The starting design is a 120-residue nanobody that sits against magnesium-dependent phosphatase-1 from core chlorophytes, touching it with all three of its binding loops, the CDRs.

Target sequence: MGTEGPAAAVPRIIAFDLDGTMWWPEMYMLTGGAPFRRDAQGAVYDSRGERVRLLHDTLEIFQQLAADPAFEDTEIAYVSRTEYPEWAVPCLKLFHVPVPDGGRSHYAHIADGARRPLTLHDMGRHSEIYPGSKLTHFRRIAKDSGVDFSDMLFFDNENWNCREVSQLGVVCVHTPRGMTNAVWREGLAKFAAARGGSAAAAVPAARGQAEGGGKGKRR

Starting nanobody: QVQLQESGGGLVQPGGSLRLSCAASGSFFSILKMGWYRQAPGKQREQVATILIDGKTNYADSVKGRFTISRDNAKNTVYLQMNSLKPEDTAVYYCNAIFRTYSGQKGHSWGQGTQVTVSS

The predicted pose of the binder on its target:
Amino acid sequence: MGTEGPAAAVPRIIAFDLDGTMWWPEMYMLTGGAPFRRDAQGAVYDSRGERVRLLHDTLEIFQQLAADPAFEDTEIAYVSRTEYPEWAVPCLKLFHVPVPDGGRSHYAHIADGARRPLTLHDMGRHSEIYPGSKLTHFRRIAKDSGVDFSDMLFFDNENWNCREVSQLGVVCVHTPRGMTNAVWREGLAKFAAARGGSAAAAVPAARGQAEGGGKGKRR
Amino acid sequence: QVQLQESGGGLVQPGGSLRLSCAASGSFFSILKMGWYRQAPGKQREQVATILIDGKTNYADSVKGRFTISRDNAKNTVYLQMNSLKPEDTAVYYCNAIFRTYSGQKGHSWGQGTQVTVSS
């Protein structure tokens, strides 16, 4: 980065798969399903007492998204093929994202933390939660937001979703174990390299193309 | 890709029994979950019974002790034994399956439904 050189590019939209990426088990594996409840310790359970738990560093990553100035203008999307959206959405509402003391939440206008806790659901500007190809999900997000696919970063534990969605130009990261700090840093670095790589590709004498604010499928 | 064929519905008196079958066919690596749902006229569809690939089952409270779900993995078929039937069990019964393809993708399929009528 050098001295105050160009800051690393940050995505306009960061999209997350749910089952196996942010939480476990997959919704269909729950025997009871709705209604879900949160206990006094913050654990989330389905109607038969089976626990749904955030994977690895998911909470820490969302605390960073909520409070780090670098993500002030970043939108979060949930992108899930679940057969049970009526189970997934309540779970998003039950997982809280406490911002550490002294931190400021970019979501204070929705939930100030003191009177009403911030939830994963509150942080989701886009929610595309229904069966089918994730190409449909991303096309809706792009239409609704006006954000180019090349300005999006996507995490998914299923490699074939990543392969399919990357065809749109979305930077995709395979997370076979779910959201860890390692895969999170890898994804941010991959996105930044893709943006810097476009600029670098424009430097060689030949054309190439790169990026100048353009959209479309040349990538 | 995966087709589900239900059978075994019909007209039965209160207290009677029926056995529903649902056979899965087509191209798939495995069936992860199968289940029965029902929809009575004017009502929303409700889950009746489900069975996971490892044999774990779940039943709606309204059918516990009267209905039994089972599966025959060799035939890719799920069964719903319905005993002590009540007029309230009258509905179209639908089979559902969640499957994994040979490429590793997950998908789902619904059957066309079979009518169960319990008339007093």
């Amino acid at each position: 980065m050098g001295t105050e050189g160009p800051a690393a590019a940050v995505p306009r939209i960061i999209a997350f798969d749910l089952d196996g990426t942010m939480w476990w088990p997959e919704m269909y594996m729950l025997t009871g399903g709705a209604p879900f409840r949160r206990d006094a310790q913050g654990a989330v359970y389905d109607s038969r007492g089976e626990r749904v738990r955030l994977l690895h560093d998911t909470l820490e990553i969302f605390q960073q998204l909520a409070a780090d100035p670098a993500f002030e203008d970043t939108e979060i999307a949930y992108v899930s093929r679940t057969e049970y959206p009526e189970w997934a959405v309540p779970c998003l509402k039950l997982f809280h994202v406490p911002v550490p003391d002294g931190g400021r939440s970019h979501y204070a206008h929705i939930a100030d933390g003191a009177r009403r806790p911030l939830t994963l659901h509150d942080m989701g500007r886009h929610s595309e939660i229904y069966p089918g190809s994730k190409l449909t999900h991303f096309r809706r997000i792009a239409k609704d937001s006006g954000v180019d696919f090349s300005d999006m970063l996507f995490f998914d534990n299923e490699n074939w979703n990543c392969r399919e969605v990357s065809q749109l130009g979305v930077v995709c990261v395979h997370t076979p174990r779910g959201m860890t700090n390692a895969v999170w840093r890898e994804g941010l670095a991959k996105f930044a390299a893709a943006r810097g790589g476009s600029a670098a590709a424009a430097v060689p004498a030949a054309r190439g193309q790169a990026e100048g604010g353009g959209k479309g499928k040349r990538r | 890709q995966v087709q589900l064929q239900e059978s075994g519905g019909g007209l039965v008196q209160p207290g009677g029994s029926l056995r529903l079958s649902c056979a899965a066919s087509g191209s798939f690596f495995s069936i992860l979950k199968m289940g029965w749902y029902r929809q009575a006229p004017g009502k929303q569809r409700e889950q009746v019974a489900t069975i996971l690939i490892d044999g774990k089952t779940n039943y709606a409270d309204s059918v516990k002790g009267r209905f039994t779900i089972s599966r025959d993995n060799a035939k890719n078929t799920v069964y719903l034994q319905m005993n002590s039937l009540k007029p309230e069990d009258t509905a179209v019964y639908y089979c559902n399956a969640i499957f994994r393809t040979y490429s590793g993708q997950k998908g789902h399929s619904w059957g066309q439904g079979t009518q169960v009528t319990v008339s007093s």

All structures and outcomes here are computed rather than measured, with each effect judged by comparing predicted interfaces. Residues are numbered sequentially along each chain, not by an antibody scheme.

The binder's Leu32, Lys33, Ile98 and Lys106 gather around target Tyr28, while its Lys33 and framework Tyr37 hydrogen-bond to target Tyr84. CDR2 lies along the target's Met29, Thr31, Arg48 and Glu50, and CDR3 covers an acidic stretch that includes target Glu26, Glu83 and Glu158. Each candidate is built from, and compared with, the best design so far, called the working design.

What happens when Leu32His in CDR1 joins Gly104Asp, Gln105Ser and Lys106Tyr in CDR3? Predicted affinity falls, and the starting design stays. Lys106 forms salt bridges with target Glu26 and Glu158, which neutral tyrosine cannot replace, and serine has less reach than Gln105 toward target Trp160. Either could matter, but the candidate has no reliable placement and the mutations cannot be judged separately.

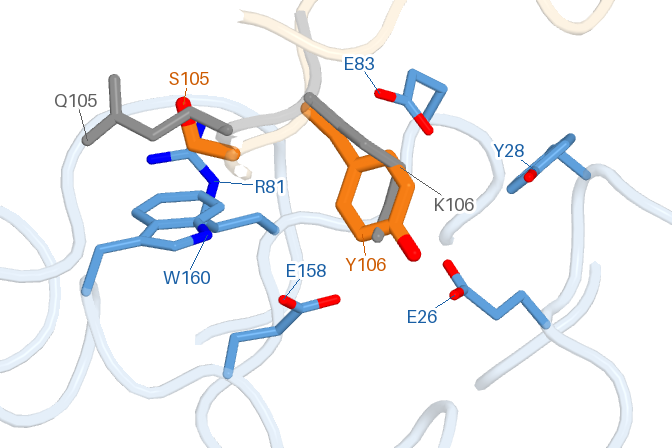
Lys106Tyr and Gln105Ser overlaid on the earlier pose, with old side chains gray, new ones orange, and target Glu26, Tyr28, Glu158 and Trp160 blue. The close-ups each come from a single predicted structure, whose polar contacts are dashed; the text follows the consensus of the predictions, so the two can differ.

How does Lys56Arg in CDR2 fare? It gives a better predicted binder and becomes the working design. Like lysine, arginine rests against target Thr31 and pairs with Glu50, but it also hydrogen-bonds to the backbone of target Met29. Its broad guanidinium group probably helps by serving the acid and the backbone at once.

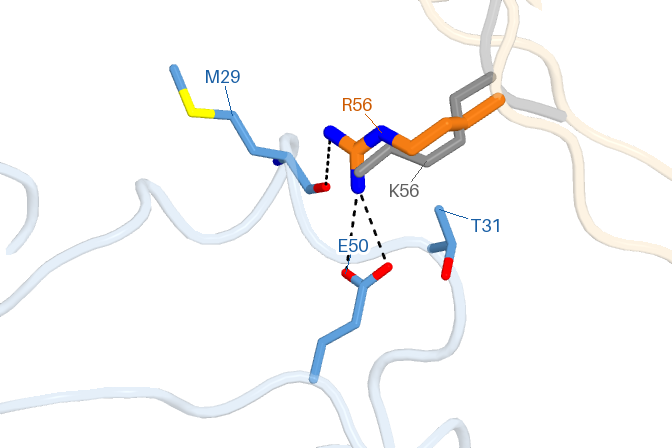
Lys56Arg beside target Met29, Thr31 and Glu50.

What about Arg56Gln together with Arg100Asn, Ser103Val and His108Val in CDR3? Predicted binding is greatly reduced, and no dependable pose emerges. Glutamine lacks the charge that pairs Arg56 with target Glu50, while valine may not fill the place of His108 against target Glu83 and Pro131.

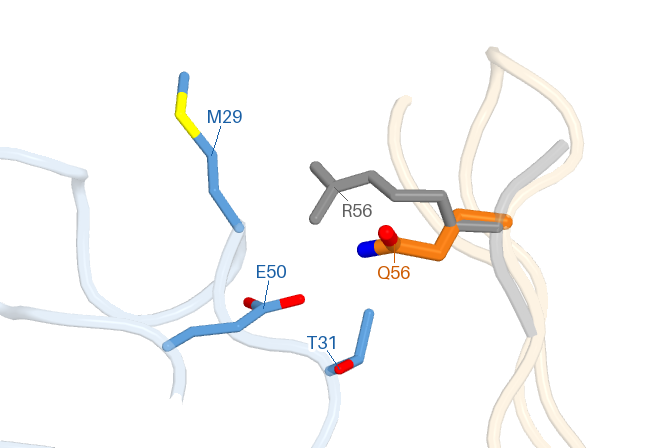
Arg56Gln overlaid on the earlier pose near target Met29, Thr31 and Glu50.

What does Lys106Tyr do alone? Predicted affinity drops sharply. The lysine lies against target Tyr28, bridges to Glu26 and Glu158, and uses its backbone to hydrogen-bond to target Arg81. The tyrosine version cannot be placed with confidence, which suggests that a bulky neutral ring is a poor substitute for a flexible positive side chain among these acids.

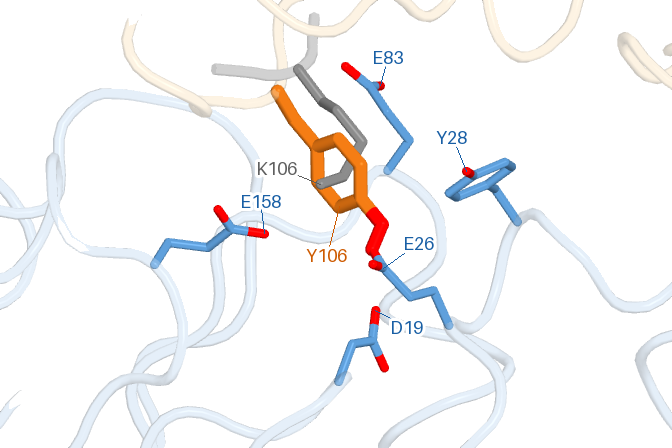
Lys106Tyr among target Asp19, Glu26, Tyr28, Glu83 and Glu158.

And Lys33Met in CDR1? This is expected to hurt badly. Lysine hydrogen-bonds to target Tyr84 and the backbone of Tyr28, whereas methionine only leans on Tyr28. The nanobody shifts, and binder Asn58 loses its bond to target Arg48 as Lys106 comes away from target Tyr28. Methionine is similar in length, so the missing amino group is the likely cause.

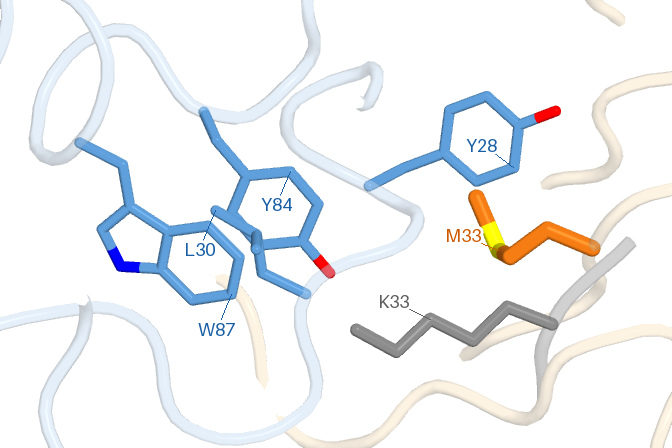
Lys33Met with target Tyr28, Leu30, Tyr84 and Trp87.

Where does Ile98Val in CDR3 lead? To a far poorer predicted binder. Isoleucine nestles against target Tyr28, Glu83 and Tyr84. Valine is just one carbon smaller, yet leaves the pose uncertain, so that extra reach may be needed for a snug fit.

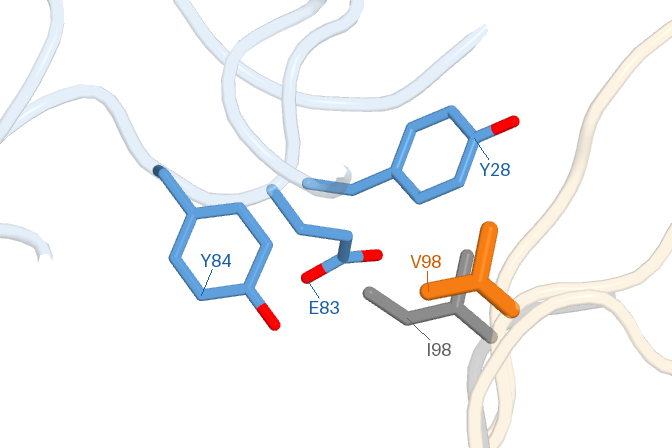
Ile98Val beside target Tyr28, Glu83 and Tyr84.

What comes of combining Leu32Glu, Asn58Leu, Ser103Leu and Lys106Asp across the three loops? Predicted affinity is much lower, with no trustworthy structure to inspect. Aspartate would put negative charge near target Glu26 and Glu158, and leucine cannot reproduce the side-chain hydrogen bonding of Asn58, which engages target Arg48 and the Thr31 backbone. Glutamate also replaces a hydrophobic contact with target Tyr28. Any of these could contribute.

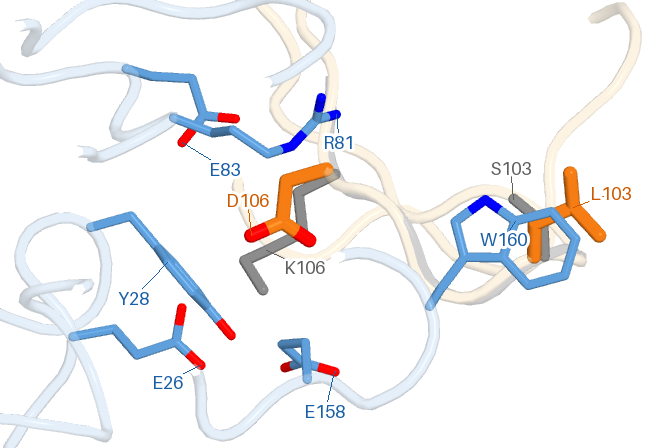
Lys106Asp and Ser103Leu overlaid on the earlier pose near target Glu26, Arg81, Glu158 and Trp160.

How do Arg56Leu and Tyr59Trp in CDR2 work with Ile98Tyr and Gly107Val in CDR3? Predicted binding suffers heavily, and the placement is unresolved. Leucine gives up the polar bonds of Arg56 to target Met29 and Glu50, and tyrosine may be too large for the space Ile98 occupies. Binder Tyr59 and Gly107 only graze the target, though added bulk there could matter too.

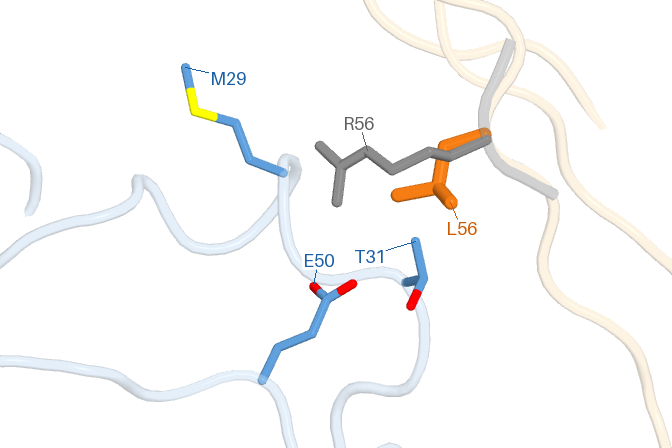
Arg56Leu overlaid on the earlier pose near target Met29, Thr31 and Glu50.

What is the effect of Leu52Ala in CDR2? Predicted affinity falls steeply. Leucine makes hydrophobic contact with target Tyr28 and Met29, and the alanine version finds no convincing pose. A lone methyl group probably leaves a gap over those side chains.

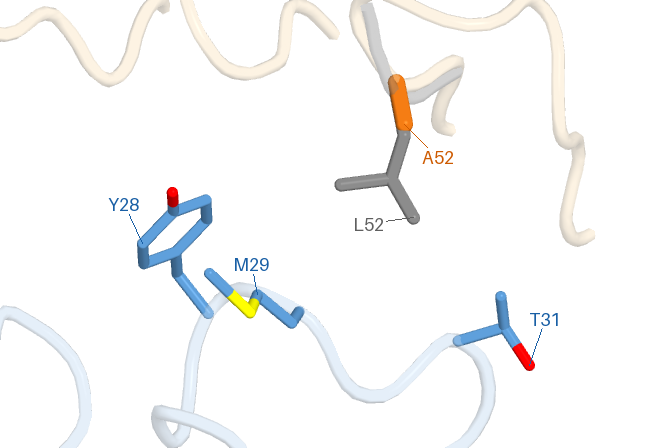
Leu52Ala overlaid on the earlier pose near target Tyr28, Met29 and Thr31.

What if Asp54Gly, Arg56Lys, Arg100Tyr and Gly107Ile arrive together? The result is a much poorer predicted binder with an uncertain pose. Returning to lysine presumably forfeits the bond to the target's Met29 backbone. The other positions have little or no steady contact with the target, so the contacts do not fully explain a loss this large.

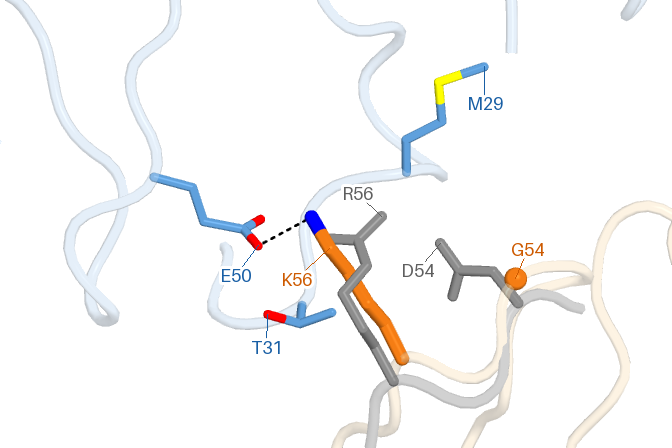
Arg56Lys and Asp54Gly with target Met29, Thr31 and Glu50.

How does Leu32His behave on its own? Predicted binding is strongly reduced. Leu32 rests on target Tyr28, and with histidine the complex is no longer reliably modelled. The flatter, more polar side chain seems to suit that aromatic surface less well.

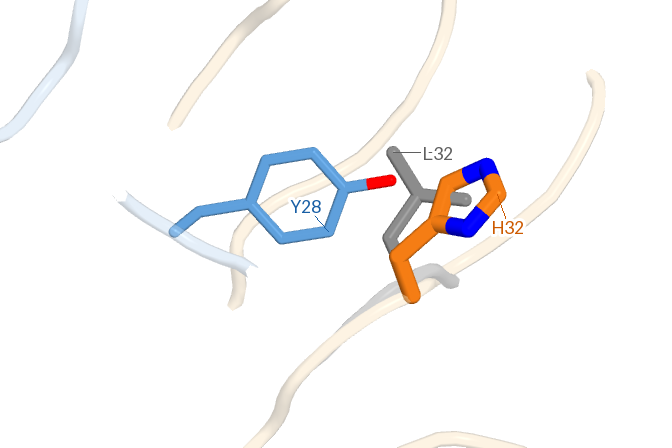
Leu32His overlaid on the earlier pose beside target Tyr28.

What follows from Phe28Ile in the binder's CDR1 plus Tyr102Arg, Ser103Glu and Gln105Arg in CDR3? Predicted affinity rises, and all four mutations enter the working design. Arg105 keeps glutamine's contact with target Trp160 and adds a salt bridge to Glu164, a natural role for a long, positive side chain. Binder Arg100 now pairs with target Glu158, although Lys106 no longer lies against target Tyr28. The binder's new Ile28, Arg102 and Glu103 make no steady target contact. Better charge pairing is a plausible explanation, but no single mutation can take the credit.

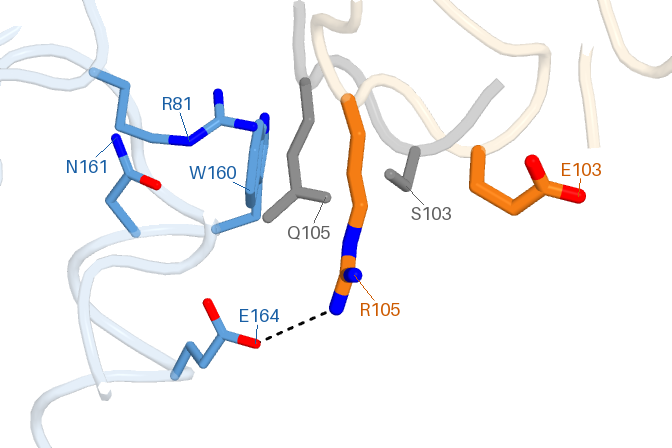
Gln105Arg and Ser103Glu with target Arg81, Trp160, Asn161 and Glu164.

How does this working design respond to Lys106Glu? Its predicted affinity becomes far lower. The salt bridge to target Glu26 gives way to like charges sitting close together. The likely repulsion seems to spread its effects, since binder Arg56 loses its bond to target Met29, Ile98 leaves target Glu83, and His108 leaves target Pro131.

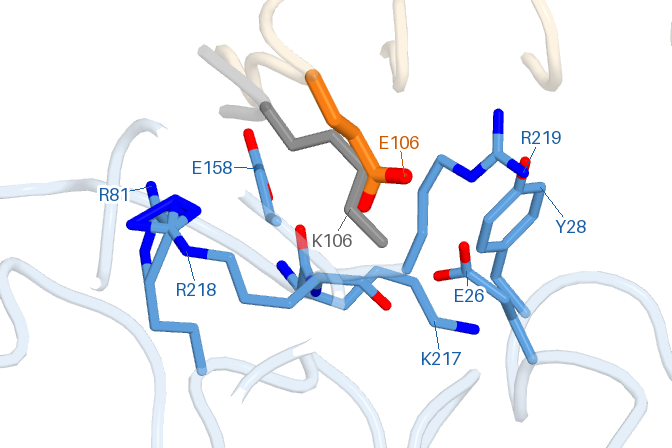
Lys106Glu with target residues including Glu26, Tyr28, Arg81 and Glu158.

What do Leu52Phe, Arg56Ile, Arg100Val and Arg105Lys do as a set? They are expected to hurt severely, and the candidate has no clear pose. Isoleucine and valine cannot maintain the salt bridges to target Glu50 and Glu158, and phenylalanine may crowd target Tyr28 and Met29. Keeping a positive charge at binder position 105 is not enough in this company.

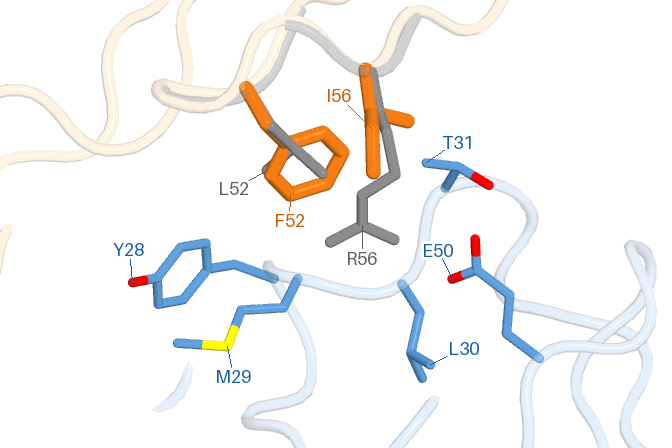
Leu52Phe and Arg56Ile overlaid on the earlier pose near target Tyr28, Met29, Thr31 and Glu50.

And the combination of Leu52Pro, Asn58Arg, Arg100Gly and Gly104Asp? Predicted binding is much weaker. With no secure placement the reasons are tentative: proline may distort CDR2, arginine would bring positive charge to where Asn58 bonds with target Arg48, and glycine removes the side chain paired with target Glu158.

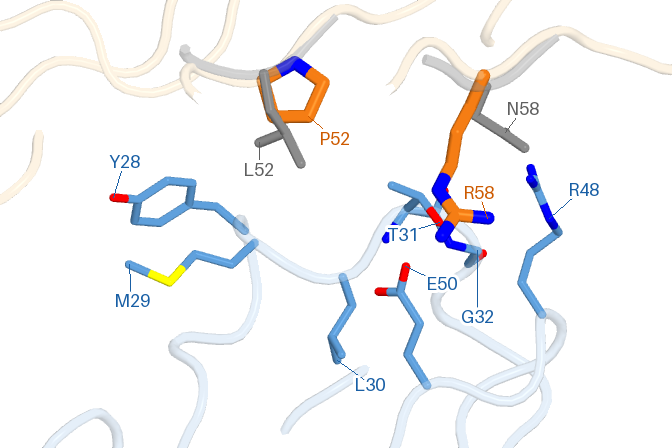
Asn58Arg and Leu52Pro overlaid on the earlier pose near target Tyr28, Met29, Thr31 and Arg48.

Where do Leu52Trp, Ile98Phe, Arg100His and Arg105Ile take the design? Predicted affinity falls a long way, and the pose is in doubt. Large rings replace aliphatic side chains that fit around target Tyr28, possibly overfilling the space. Histidine and isoleucine are also unlikely to stand in for the arginines paired with target Glu158 and Glu164.

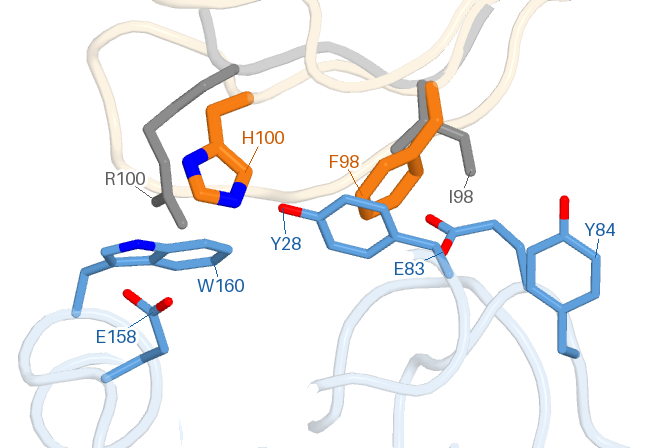
Ile98Phe and Arg100His overlaid on the earlier pose near target Tyr28, Glu83, Tyr84 and Glu158.

What happens with Arg56Lys, Arg105Gln, Gly107Ile and His108Pro? This candidate is a far poorer predicted binder. Lys56 keeps target Thr31 and Glu50 but misses the Met29 backbone, and Gln105 keeps target Trp160 without the bridge to Glu164. Pro108 touches target Glu83 but not Pro131, while Ile107 finds no steady partner. Binder Lys106 regains contact with target Tyr28 yet loses its backbone bond to Arg81, perhaps because CDR3 changes shape. These losses may add up.

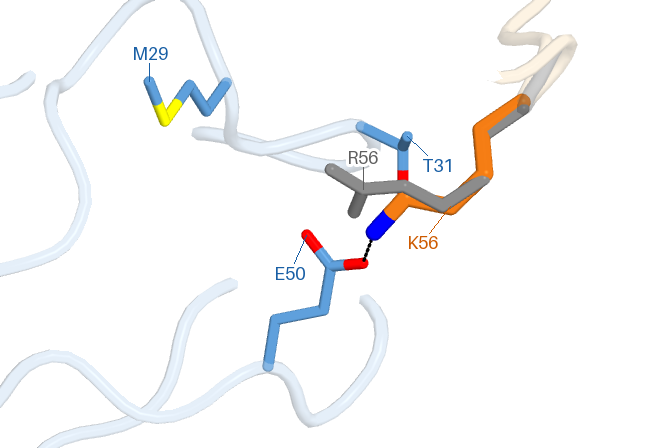
Arg56Lys beside target Met29, Thr31 and Glu50.

What does Lys33Val change? Predicted binding is greatly reduced. Valine still touches target Tyr28 but cannot hydrogen-bond to its backbone or to Tyr84. Binder Leu52 also slips off target Tyr28, and Asn58 loses its bond to target Arg48. As with methionine, hydrophobic contact appears unable to replace lysine's polar tip.

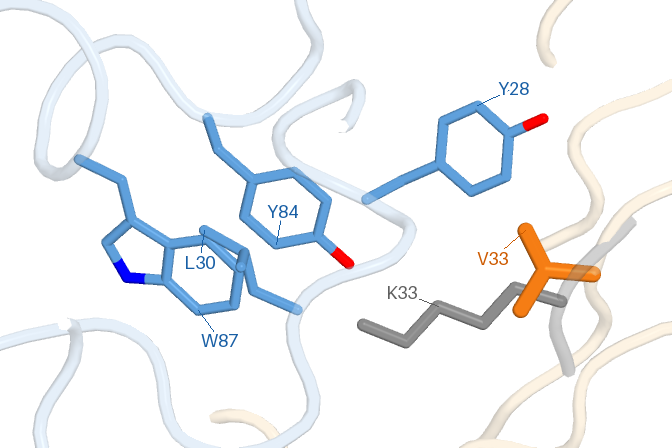
Lys33Val with target Tyr28, Leu30, Tyr84 and Trp87.

The best design overall carries Phe28Ile, Lys56Arg, Tyr102Arg, Ser103Glu and Gln105Arg. It is a far better predicted binder than the start, although its modelled interface is only moderately confident.

Final nanobody: QVQLQESGGGLVQPGGSLRLSCAASGSIFSILKMGWYRQAPGKQREQVATILIDGRTNYADSVKGRFTISRDNAKNTVYLQMNSLKPEDTAVYYCNAIFRTREGRKGHSWGQGTQVTVSS

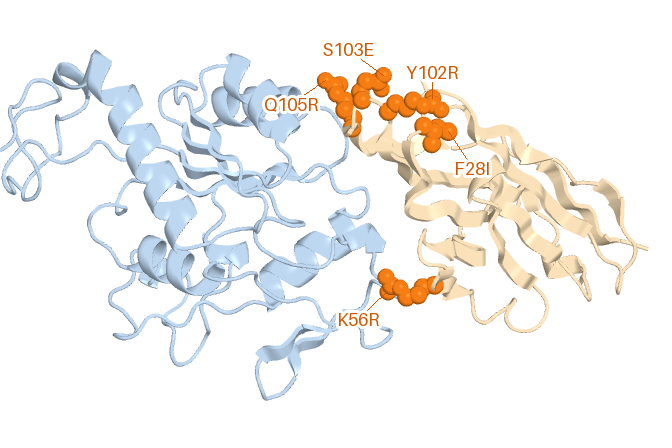
The whole final complex, with the target pale blue, the binder pale orange, and side chains that differ from the start as orange spheres.

For this target, the predictions favor a close aliphatic fit around its Tyr28, supplied by binder Leu32, Leu52 and Ile98, with Lys33 donating hydrogen bonds to the target's Tyr28 backbone and Tyr84. They also favor positive side chains facing its acids: Lys106 at target Glu26, and Arg56 at target Glu50, where arginine also reaches the Met29 backbone. Single mutations support each of these choices. The evidence is less direct for binder Arg100 at target Glu158, Arg105 at target Trp160 and Glu164, Asn58 at target Arg48, and His108 at target Glu83 and Pro131, since those positions change only in groups.

The predictions disfavor shortening binder Leu52 or Ile98, placing histidine at position 32, making position 33 hydrophobic, and putting an acid or tyrosine at position 106. Large rings at 52 or 98 and branched side chains at 107 also look risky, though they appear only alongside other mutations.